The target is a Roadblock/LAMTOR2 domain-containing protein from Acidithiobacillus.

Target sequence: MFANDFQSHMNTLSVLSADAKVKGLISTDGLMLDADIMDDEDVFSTLLSLLASAAGKVGQINQLGALSQIKISLAQGDINIIPLDNDILGFFIVTSQ

Starting binder sequence: SLGLTPEEKAARLQQVIDEGVAEVRPPSARKHAPGASGEERERALSELRAIRKKMVDAFDPLL

The two are predicted to dock like this:
């Protein structure tokens, strides 16, 4: 279930952003499943999963359907979060350099 | 709601986040420890899941 099927999802992320410096997969319960090396990966995956859950609730309250994407625009880059499966979130980070 | 002002709710939400981040770091370190057994890694993963759930449960009364 975990590492054996993740390559197709990682390929999807690569197609969505060829310039991403960091990309990976997070379970919706907050665990890092596969990722490029990064600091504090479990803090990162925990917080992103909570943000995705909150965004999904906002969509549900407004009857807008399922979450399709979050883009966090920051001073030095962007973090993109994309649901890829019922229990898998993809992310990629693009720096402004 | 808990009868809190919006400012008090925002402060409590920030506290839940800060405490959760601090709680994640020890099991994260054990998950990544060189020589950790599969059982030790699974216990660390279970702790990470529990910390996230605790944060979710702490958020619900504030929303």
């Amino acid at each position: 279930m975990f590492a054996n099927d993740f390559q197709s999802h990682m390929n999807t992320l690569s197609v969505l952003s060829a310039d991403a410096k960091v990309k990976g997969l997070i379970s919706t319960d907050g665990l890092m499943l596969d990722a490029d090396i990064m600091d504090d990966e479990d803090v990162f995956s925990t917080l992103l999963s909570l943000l995705a859950s909150a965004a999904g609730k906002v969509g549900q309250i407004n009857q807008l359907g399922a979450l399709s994407q979050i883009k966090i625009s920051l001073a030095q880059g962007d973090i993109n979060i994309i649901p890829l499966d019922n229990d898998i979130l993809g992310f990629f980070i693009v720096t402004s350099q | 709601s808990l009868g809190l002002t919006p400012e008090e709710k925002a402060a409590r939400l920030q506290q839940v986040i800060d405490e959760g981040v601090a709680e994640v770091r020890p099991p994260s370190a054990r998950k990544h420890a060189p020589g950790a057994s599969g059982e030790e890694r699974e216990r660390a993963l279970s702790e990470l899941r529990a910390i996230r759930k605790k944060m979710v449960d702490a958020f619900d009364p504030l929303l």

Every structure and binding outcome here is predicted by computer, and none has been measured.

The first mutant pairs R52V with V56A, both in the binder's second helix. Its predicted affinity, set against the starting design, comes out far behind. Binder R52 hydrogen-bonds to target S49 and the backbone of T28, and lies against D29, T46 and L50, whereas binder V56 only grazes L50. After the swaps, the binder cannot be placed reliably on the target. Losing the arginine is the likelier cause, since a valine side chain is short and cannot hydrogen-bond, but the two swaps are not tested apart. The starting sequence remains the working design.

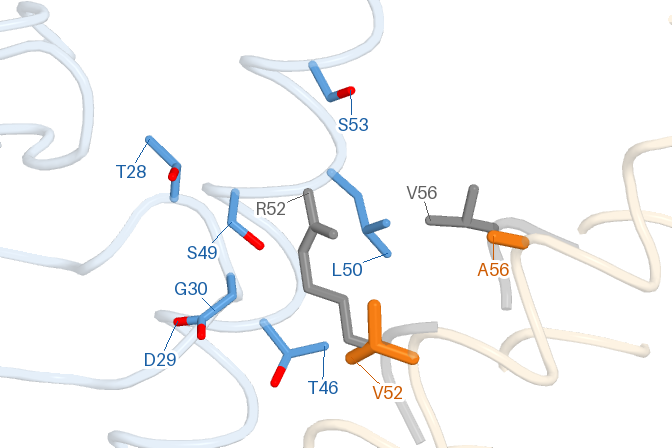
R52V and V56A, laid onto the earlier design's pose near target T28, D29, T46, S49 and L50, with old side chains in gray, new ones in orange and target residues in blue. In every panel, a dashed line is a polar contact in that particular model; a bond that most other predictions lack is treated as absent in the text.

Next is S28K, in the binder's first helix. The way I read the prediction, it is a large loss for binding. The small serine sits against target D42 and hydrogen-bonds to it, while the lysine mutant has no dependable docked arrangement. A positive charge beside an aspartate sounds attractive, but lysine is probably too long for a spot that serine fits. S28 stays.

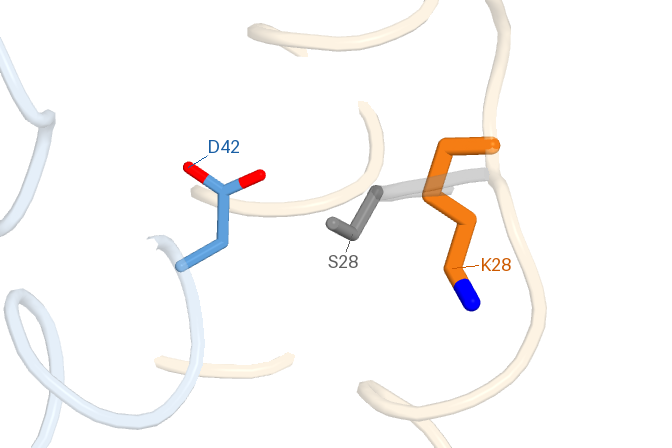
S28K, laid onto the earlier design's pose beside target D42.

Mutant L48D, in the second helix, is predicted to be strongly affinity-lowering. The leucine rests against target L31 and D42, and with aspartate in its place the binding geometry becomes uncertain. The swap plausibly does harm twice over, taking a hydrophobic partner away from L31 and putting a negative charge next to the already negative D42. The working design is unchanged.

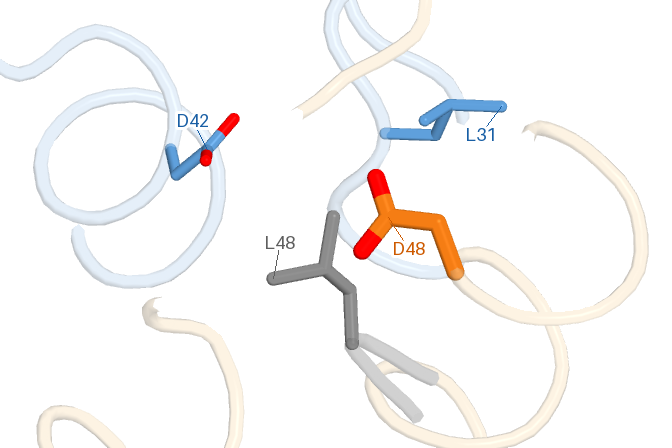
L48D, shown with target L31 and D42.

About a turn earlier on the same helix comes L45K. Its computed effect on binding is positive. Leucine and lysine both contact target L31, a reminder that lysine has a hydrocarbon stem beneath its charged tip. That tip may suit a target loop that also carries the acidic D29, although no new salt bridge appears. Elsewhere, binder L63 gains contact with target A54 while binder R52 loses contact with target L50, so the binder may sit a little differently. L45K joins the working design.

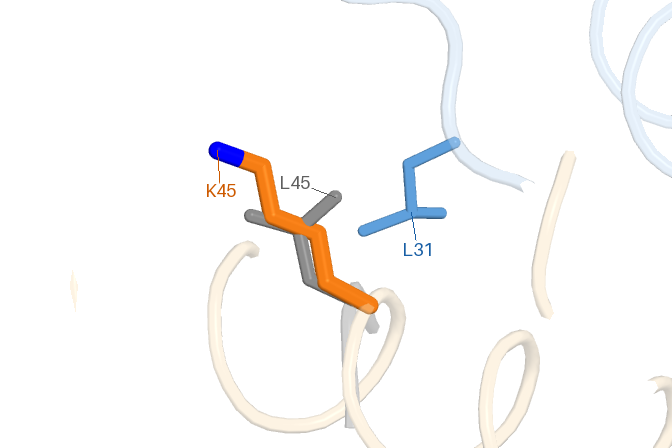
L45K, shown with target L31.

The following mutant, K45F, puts an aromatic ring at that position. Its modelled affinity, set against the working design, comes out behind. Phenylalanine still meets target L31, but the distant changes reverse: binder L63 leaves target A54, and binder R52 returns to target L50, adding a hydrogen bond to S53. Since leucine, lysine and phenylalanine all reach L31, that contact cannot explain their order. A flexible, charged residue may simply suit this spot better than a purely hydrophobic one. K45 is kept.

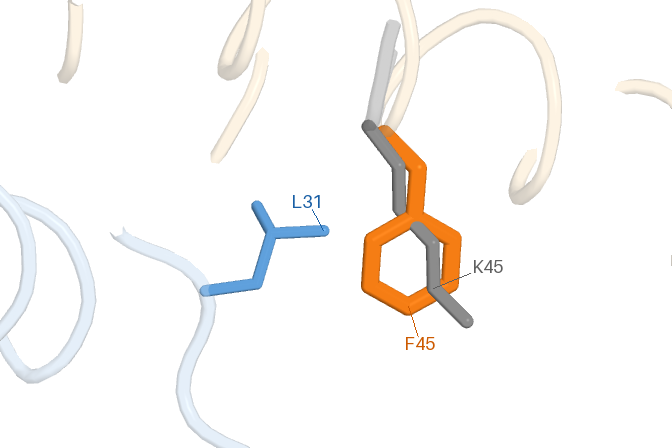
K45F, shown with target L31.

Back in the first helix, S28Y replaces the serine with tyrosine. As I see it, this is a large predicted loss for binding. Where serine holds target D42 with a hydrogen bond, tyrosine leaves the complex without a trustworthy structure. It also has a hydroxyl, but carries it at the far end of a bulky ring. Together with S28K, this suggests that space is tight at position 28. The serine remains.

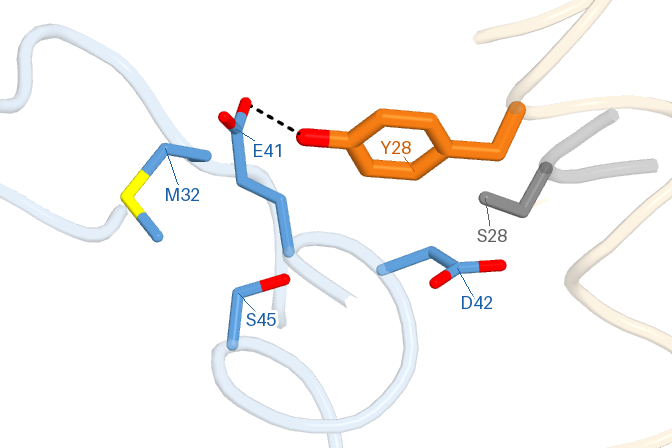
S28Y, shown with target M32, E41, D42 and S45.

Mutant R52H, in the second helix, is modelled as strongly affinity-enhancing. Histidine keeps the arginine's hydrogen bond to target S49 and its contacts with D29 and T46. The backbone hydrogen bond shifts from target T28 to D29, and the new side chain also nestles against G30 and S49. Nearby, binder M55 gains contact with target T46. A reasonable inference is that a compact polar ring fits between the target's loop and helix more snugly than a long, flexible arginine. R52H is carried forward alongside L45K.

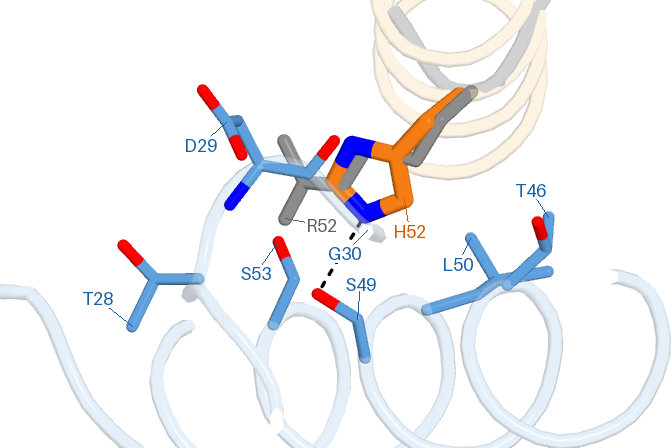
R52H, shown with target T28, D29, G30, T46 and S49.

L63F changes the binder's last residue, in the loop beyond the second helix. Its predicted effect on binding is strongly negative. Phenylalanine touches target A54 and K57 just as leucine does, but binder F59 loses its own contact with A54. The larger ring may displace its neighbor, though so modest a change in contacts does not fully explain so large a drop. The working design keeps L63.

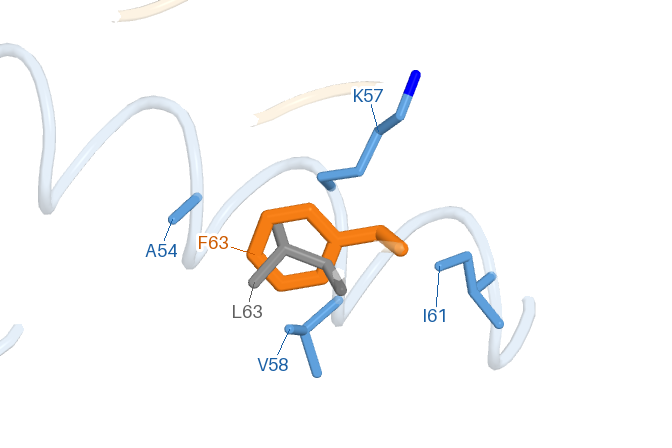
L63F, shown with target A54, K57, V58 and I61.

H32F exchanges one ring for another in the first helix. The expected affinity of this mutant falls far behind that of the working design. Histidine lies against target E41 and hydrogen-bonds to it, and with phenylalanine no convincing complex emerges. The new ring has no nitrogen to donate a hydrogen bond, so the glutamate probably needs a polar partner and not just a flat surface. H32 is retained.

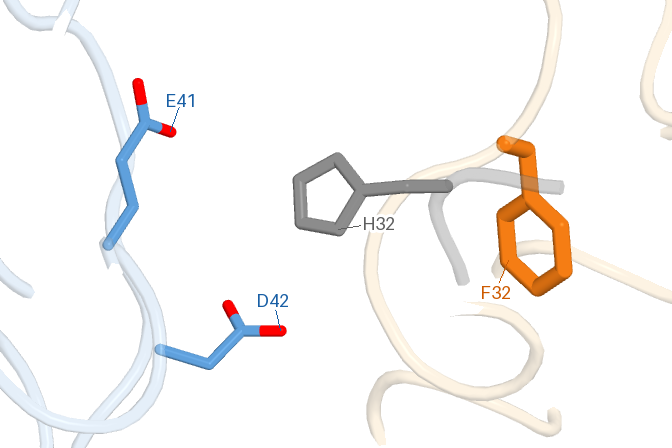
H32F, shown with target E41 and D42.

M55V shortens a side chain in the second helix. The way I read the prediction, it is a large loss for binding. Methionine spans target T46 and L50, but valine reaches only L50, and binder H52 loses contact with T46 as well. Both side chains are hydrophobic, which points to reach and shape as the issue. Valine also branches close to the backbone, a shape that helices tend to disfavor. M55 stays.

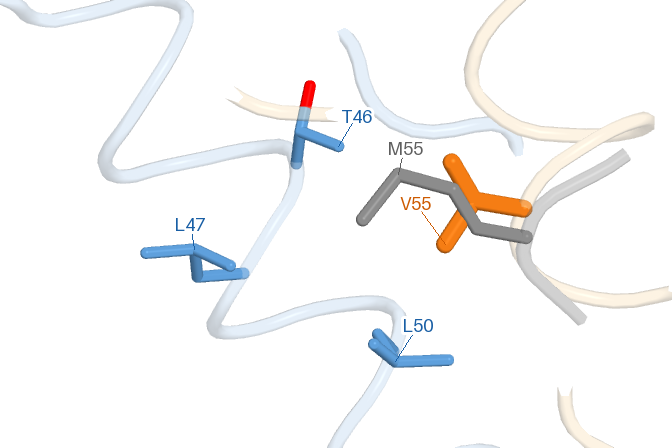
M55V, shown with target T46, L47 and L50.

The next mutant combines L13A in the first helix with L48M in the second, and is predicted to be affinity-enhancing. Position 13 makes no lasting contact with the target as either leucine or alanine. At position 48, methionine meets the same target residues as leucine, L31 and D42. Its flexible chain may settle between them more comfortably, but the contacts show no difference, and an indirect contribution from L13A cannot be excluded. Both swaps enter the working design, with the credit going to the pair.

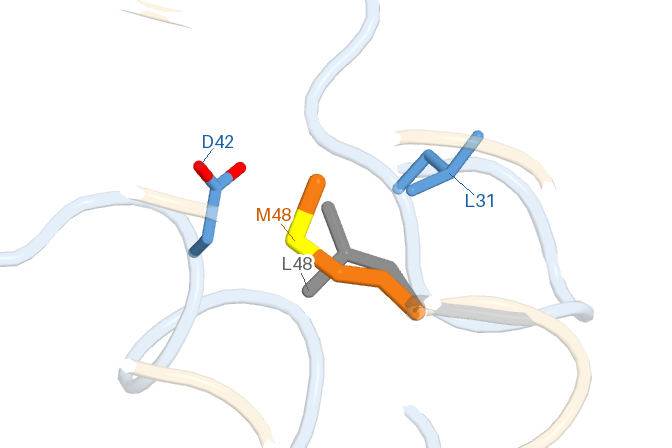
L48M, shown with target L31 and D42.

M48N and H52K are then made together in the second helix. Their computed effect on binding is strongly negative. In the working design, M48 covers target L31 and D42, while H52 fits against D29, G30, T46 and S49, hydrogen-bonding to S49 and the D29 backbone. The mutant has no well-defined position on the target. Asparagine offers L31 little hydrophobic surface, and lysine lacks histidine's shape and its ability to accept a hydrogen bond. Either swap or both could be responsible, and neither is kept.

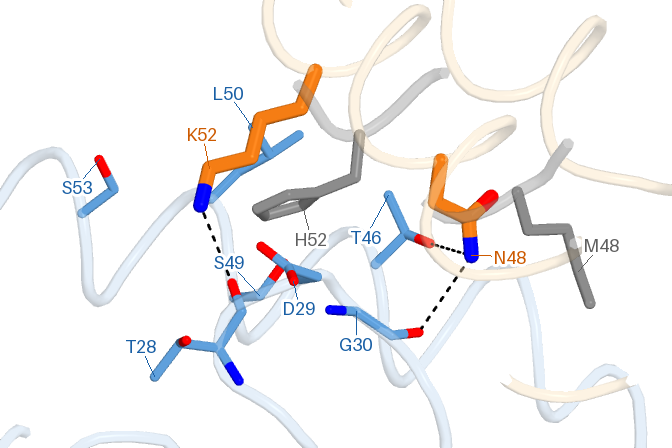
H52K and M48N, shown with target T28, D29, G30, T46 and S49.

V24Y enlarges a residue in the first helix. Its modelled affinity, set against the working design, comes out far behind. Valine tucks against target D42, V43 and T46. Tyrosine gives up V43 and hydrogen-bonds to the backbone of target G30. Meanwhile, binder R25 loses contact with V43, binder K31 loses its salt bridge to target E41, and binder H32 moves its hydrogen bond from E41 to D42. The ring seems to unsettle its neighbors by more than its new bond can repay. V24 remains.

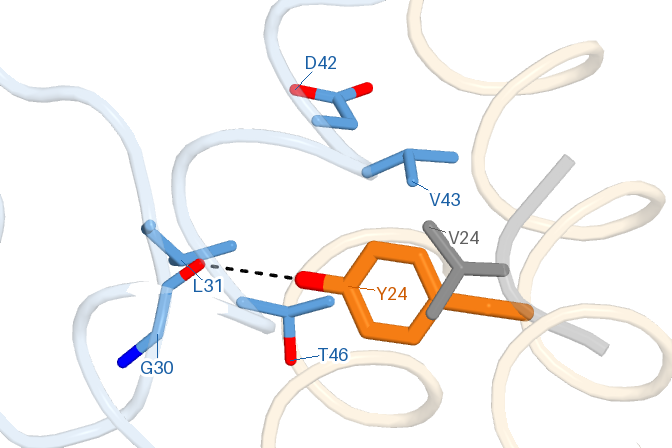
V24Y, shown with target G30, L31, D42, V43 and T46.

M55N brings a polar side chain to the second helix. As I see it, this is a predicted loss for binding. Like valine before it, asparagine keeps target L50 but misses T46. Binder H52 shifts its backbone hydrogen bond from target D29 to T28, and binder V24 comes away from target D42 and T46, although binder L63 picks up target V58. Asparagine costs less than valine, so hydrophobicity alone is unlikely to be the explanation. What both lack is methionine's length, and the working design keeps M55.

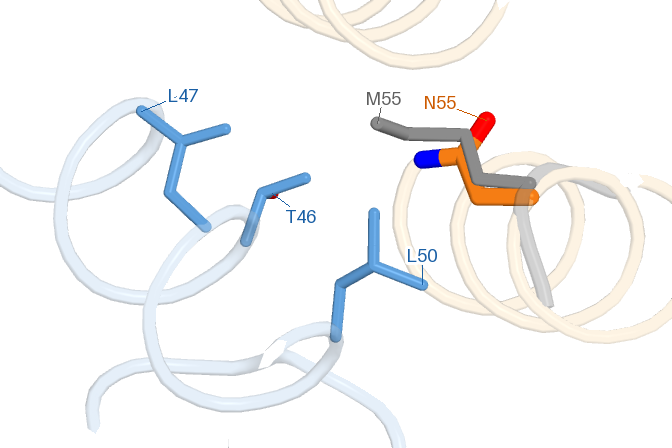
M55N, shown with target T46, L47 and L50.

Mutant V24S, in the first helix, is computed to be strongly affinity-lowering. Valine's contacts with target D42, V43 and T46 disappear, and serine forms no consistent replacement. Binder R25 also loses V43, H32 trades target E41 for D42 as its hydrogen-bond partner, and H52 loses its bond to the target D29 backbone. A new contact between binder L63 and target V58 does not compensate. With tyrosine apparently too large and serine too small and polar, a modest hydrophobic residue seems to fit best. The valine stays.

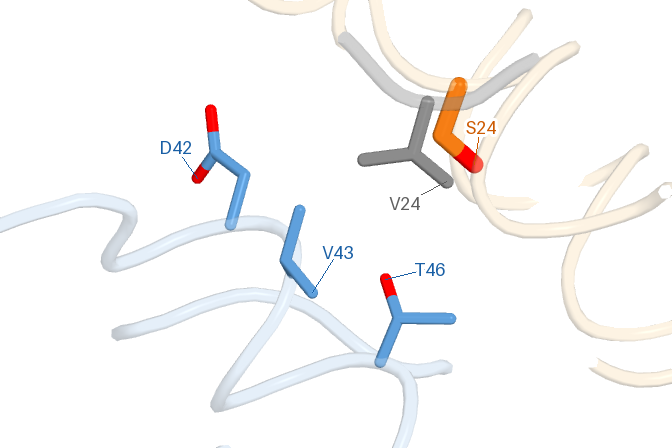
V24S, shown with target D42, V43 and T46.

K31E reverses a charge in the first helix. Its predicted effect on binding is negative. Lysine forms salt bridges with target E41 and D42, whereas glutamate forfeits them and brings its own negative charge close to D42. Binder H32 gains a hydrogen bond to D42, but that is presumably too little to offset turning an attraction into a repulsion. K31 is retained.

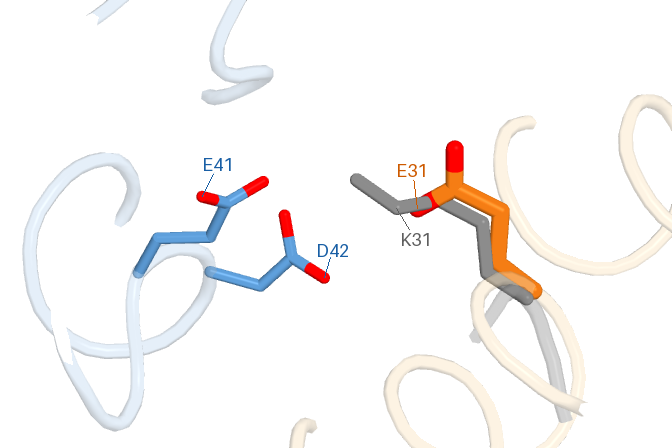
K31E, shown with target E41 and D42.

R25E makes a similar reversal earlier in that helix. Its expected affinity comes out behind that of the working design. Arginine forms a salt bridge with target D40 and leans on V43, while glutamate loses the bridge and only brushes V43. At the other end of the interface, binder L63 gains contact with target V58. The likely lesson is that this acidic stretch of the target prefers a positive partner. The swap is not carried forward.

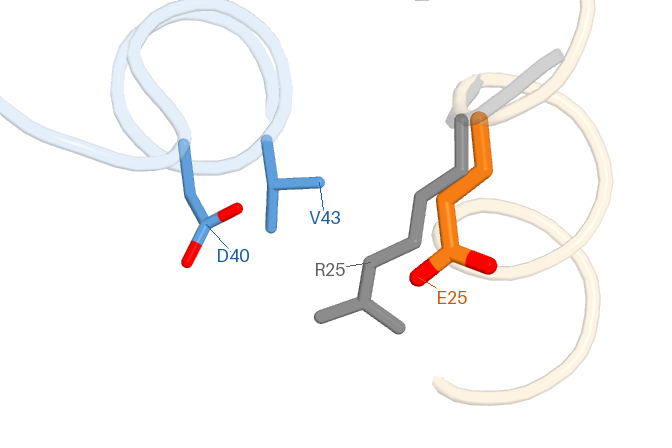
R25E, shown with target D40 and V43.

The best design overall carries L13A, L45K, L48M and R52H. It is predicted to bind far better than the starting design, and its interface is modelled with confidence.

Final binder sequence: SLGLTPEEKAARAQQVIDEGVAEVRPPSARKHAPGASGEERERAKSEMRAIHKKMVDAFDPLL

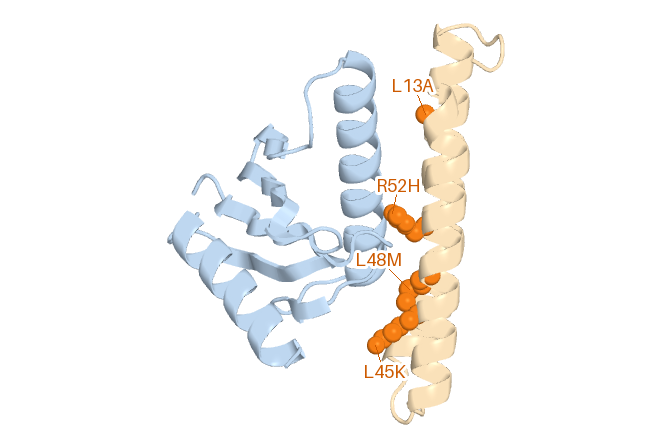
The whole final complex, with the target in pale blue, the binder in pale orange and the side chains that differ from the start as orange spheres.

Opposite the target's acidic D40, E41 and D42, the predictions favor a first helix that offers positive charges and hydrogen bonds: arginine at binder position 25, lysine at 31, histidine at 32 and a small serine at 28. Position 24 does best with a compact hydrophobic residue, valine, against target V43 and T46. Binder V21 extends that surface to target V43 and L47, though it is never varied.

On the second helix, the largest predicted gain comes from histidine at 52, which links the target's D29 and G30 loop to T46 and S49. Beside target L31, lysine is preferred at 45 and a hydrophobic chain at 48, where methionine is favored in combination with L13A. Methionine at 55 has the reach to cover target T46 and L50, and leucine at 63 shares target A54 with binder F59.

The predictions argue against negative charge at binder positions 25, 31 and 48, against added bulk at 24, 28 and 63, and against phenylalanine at 32 or 45. They also disfavor shrinking the side chain at 24 or 55. This target appears to want complementary charge along its acidic stretch, with closely fitted side chains beside it.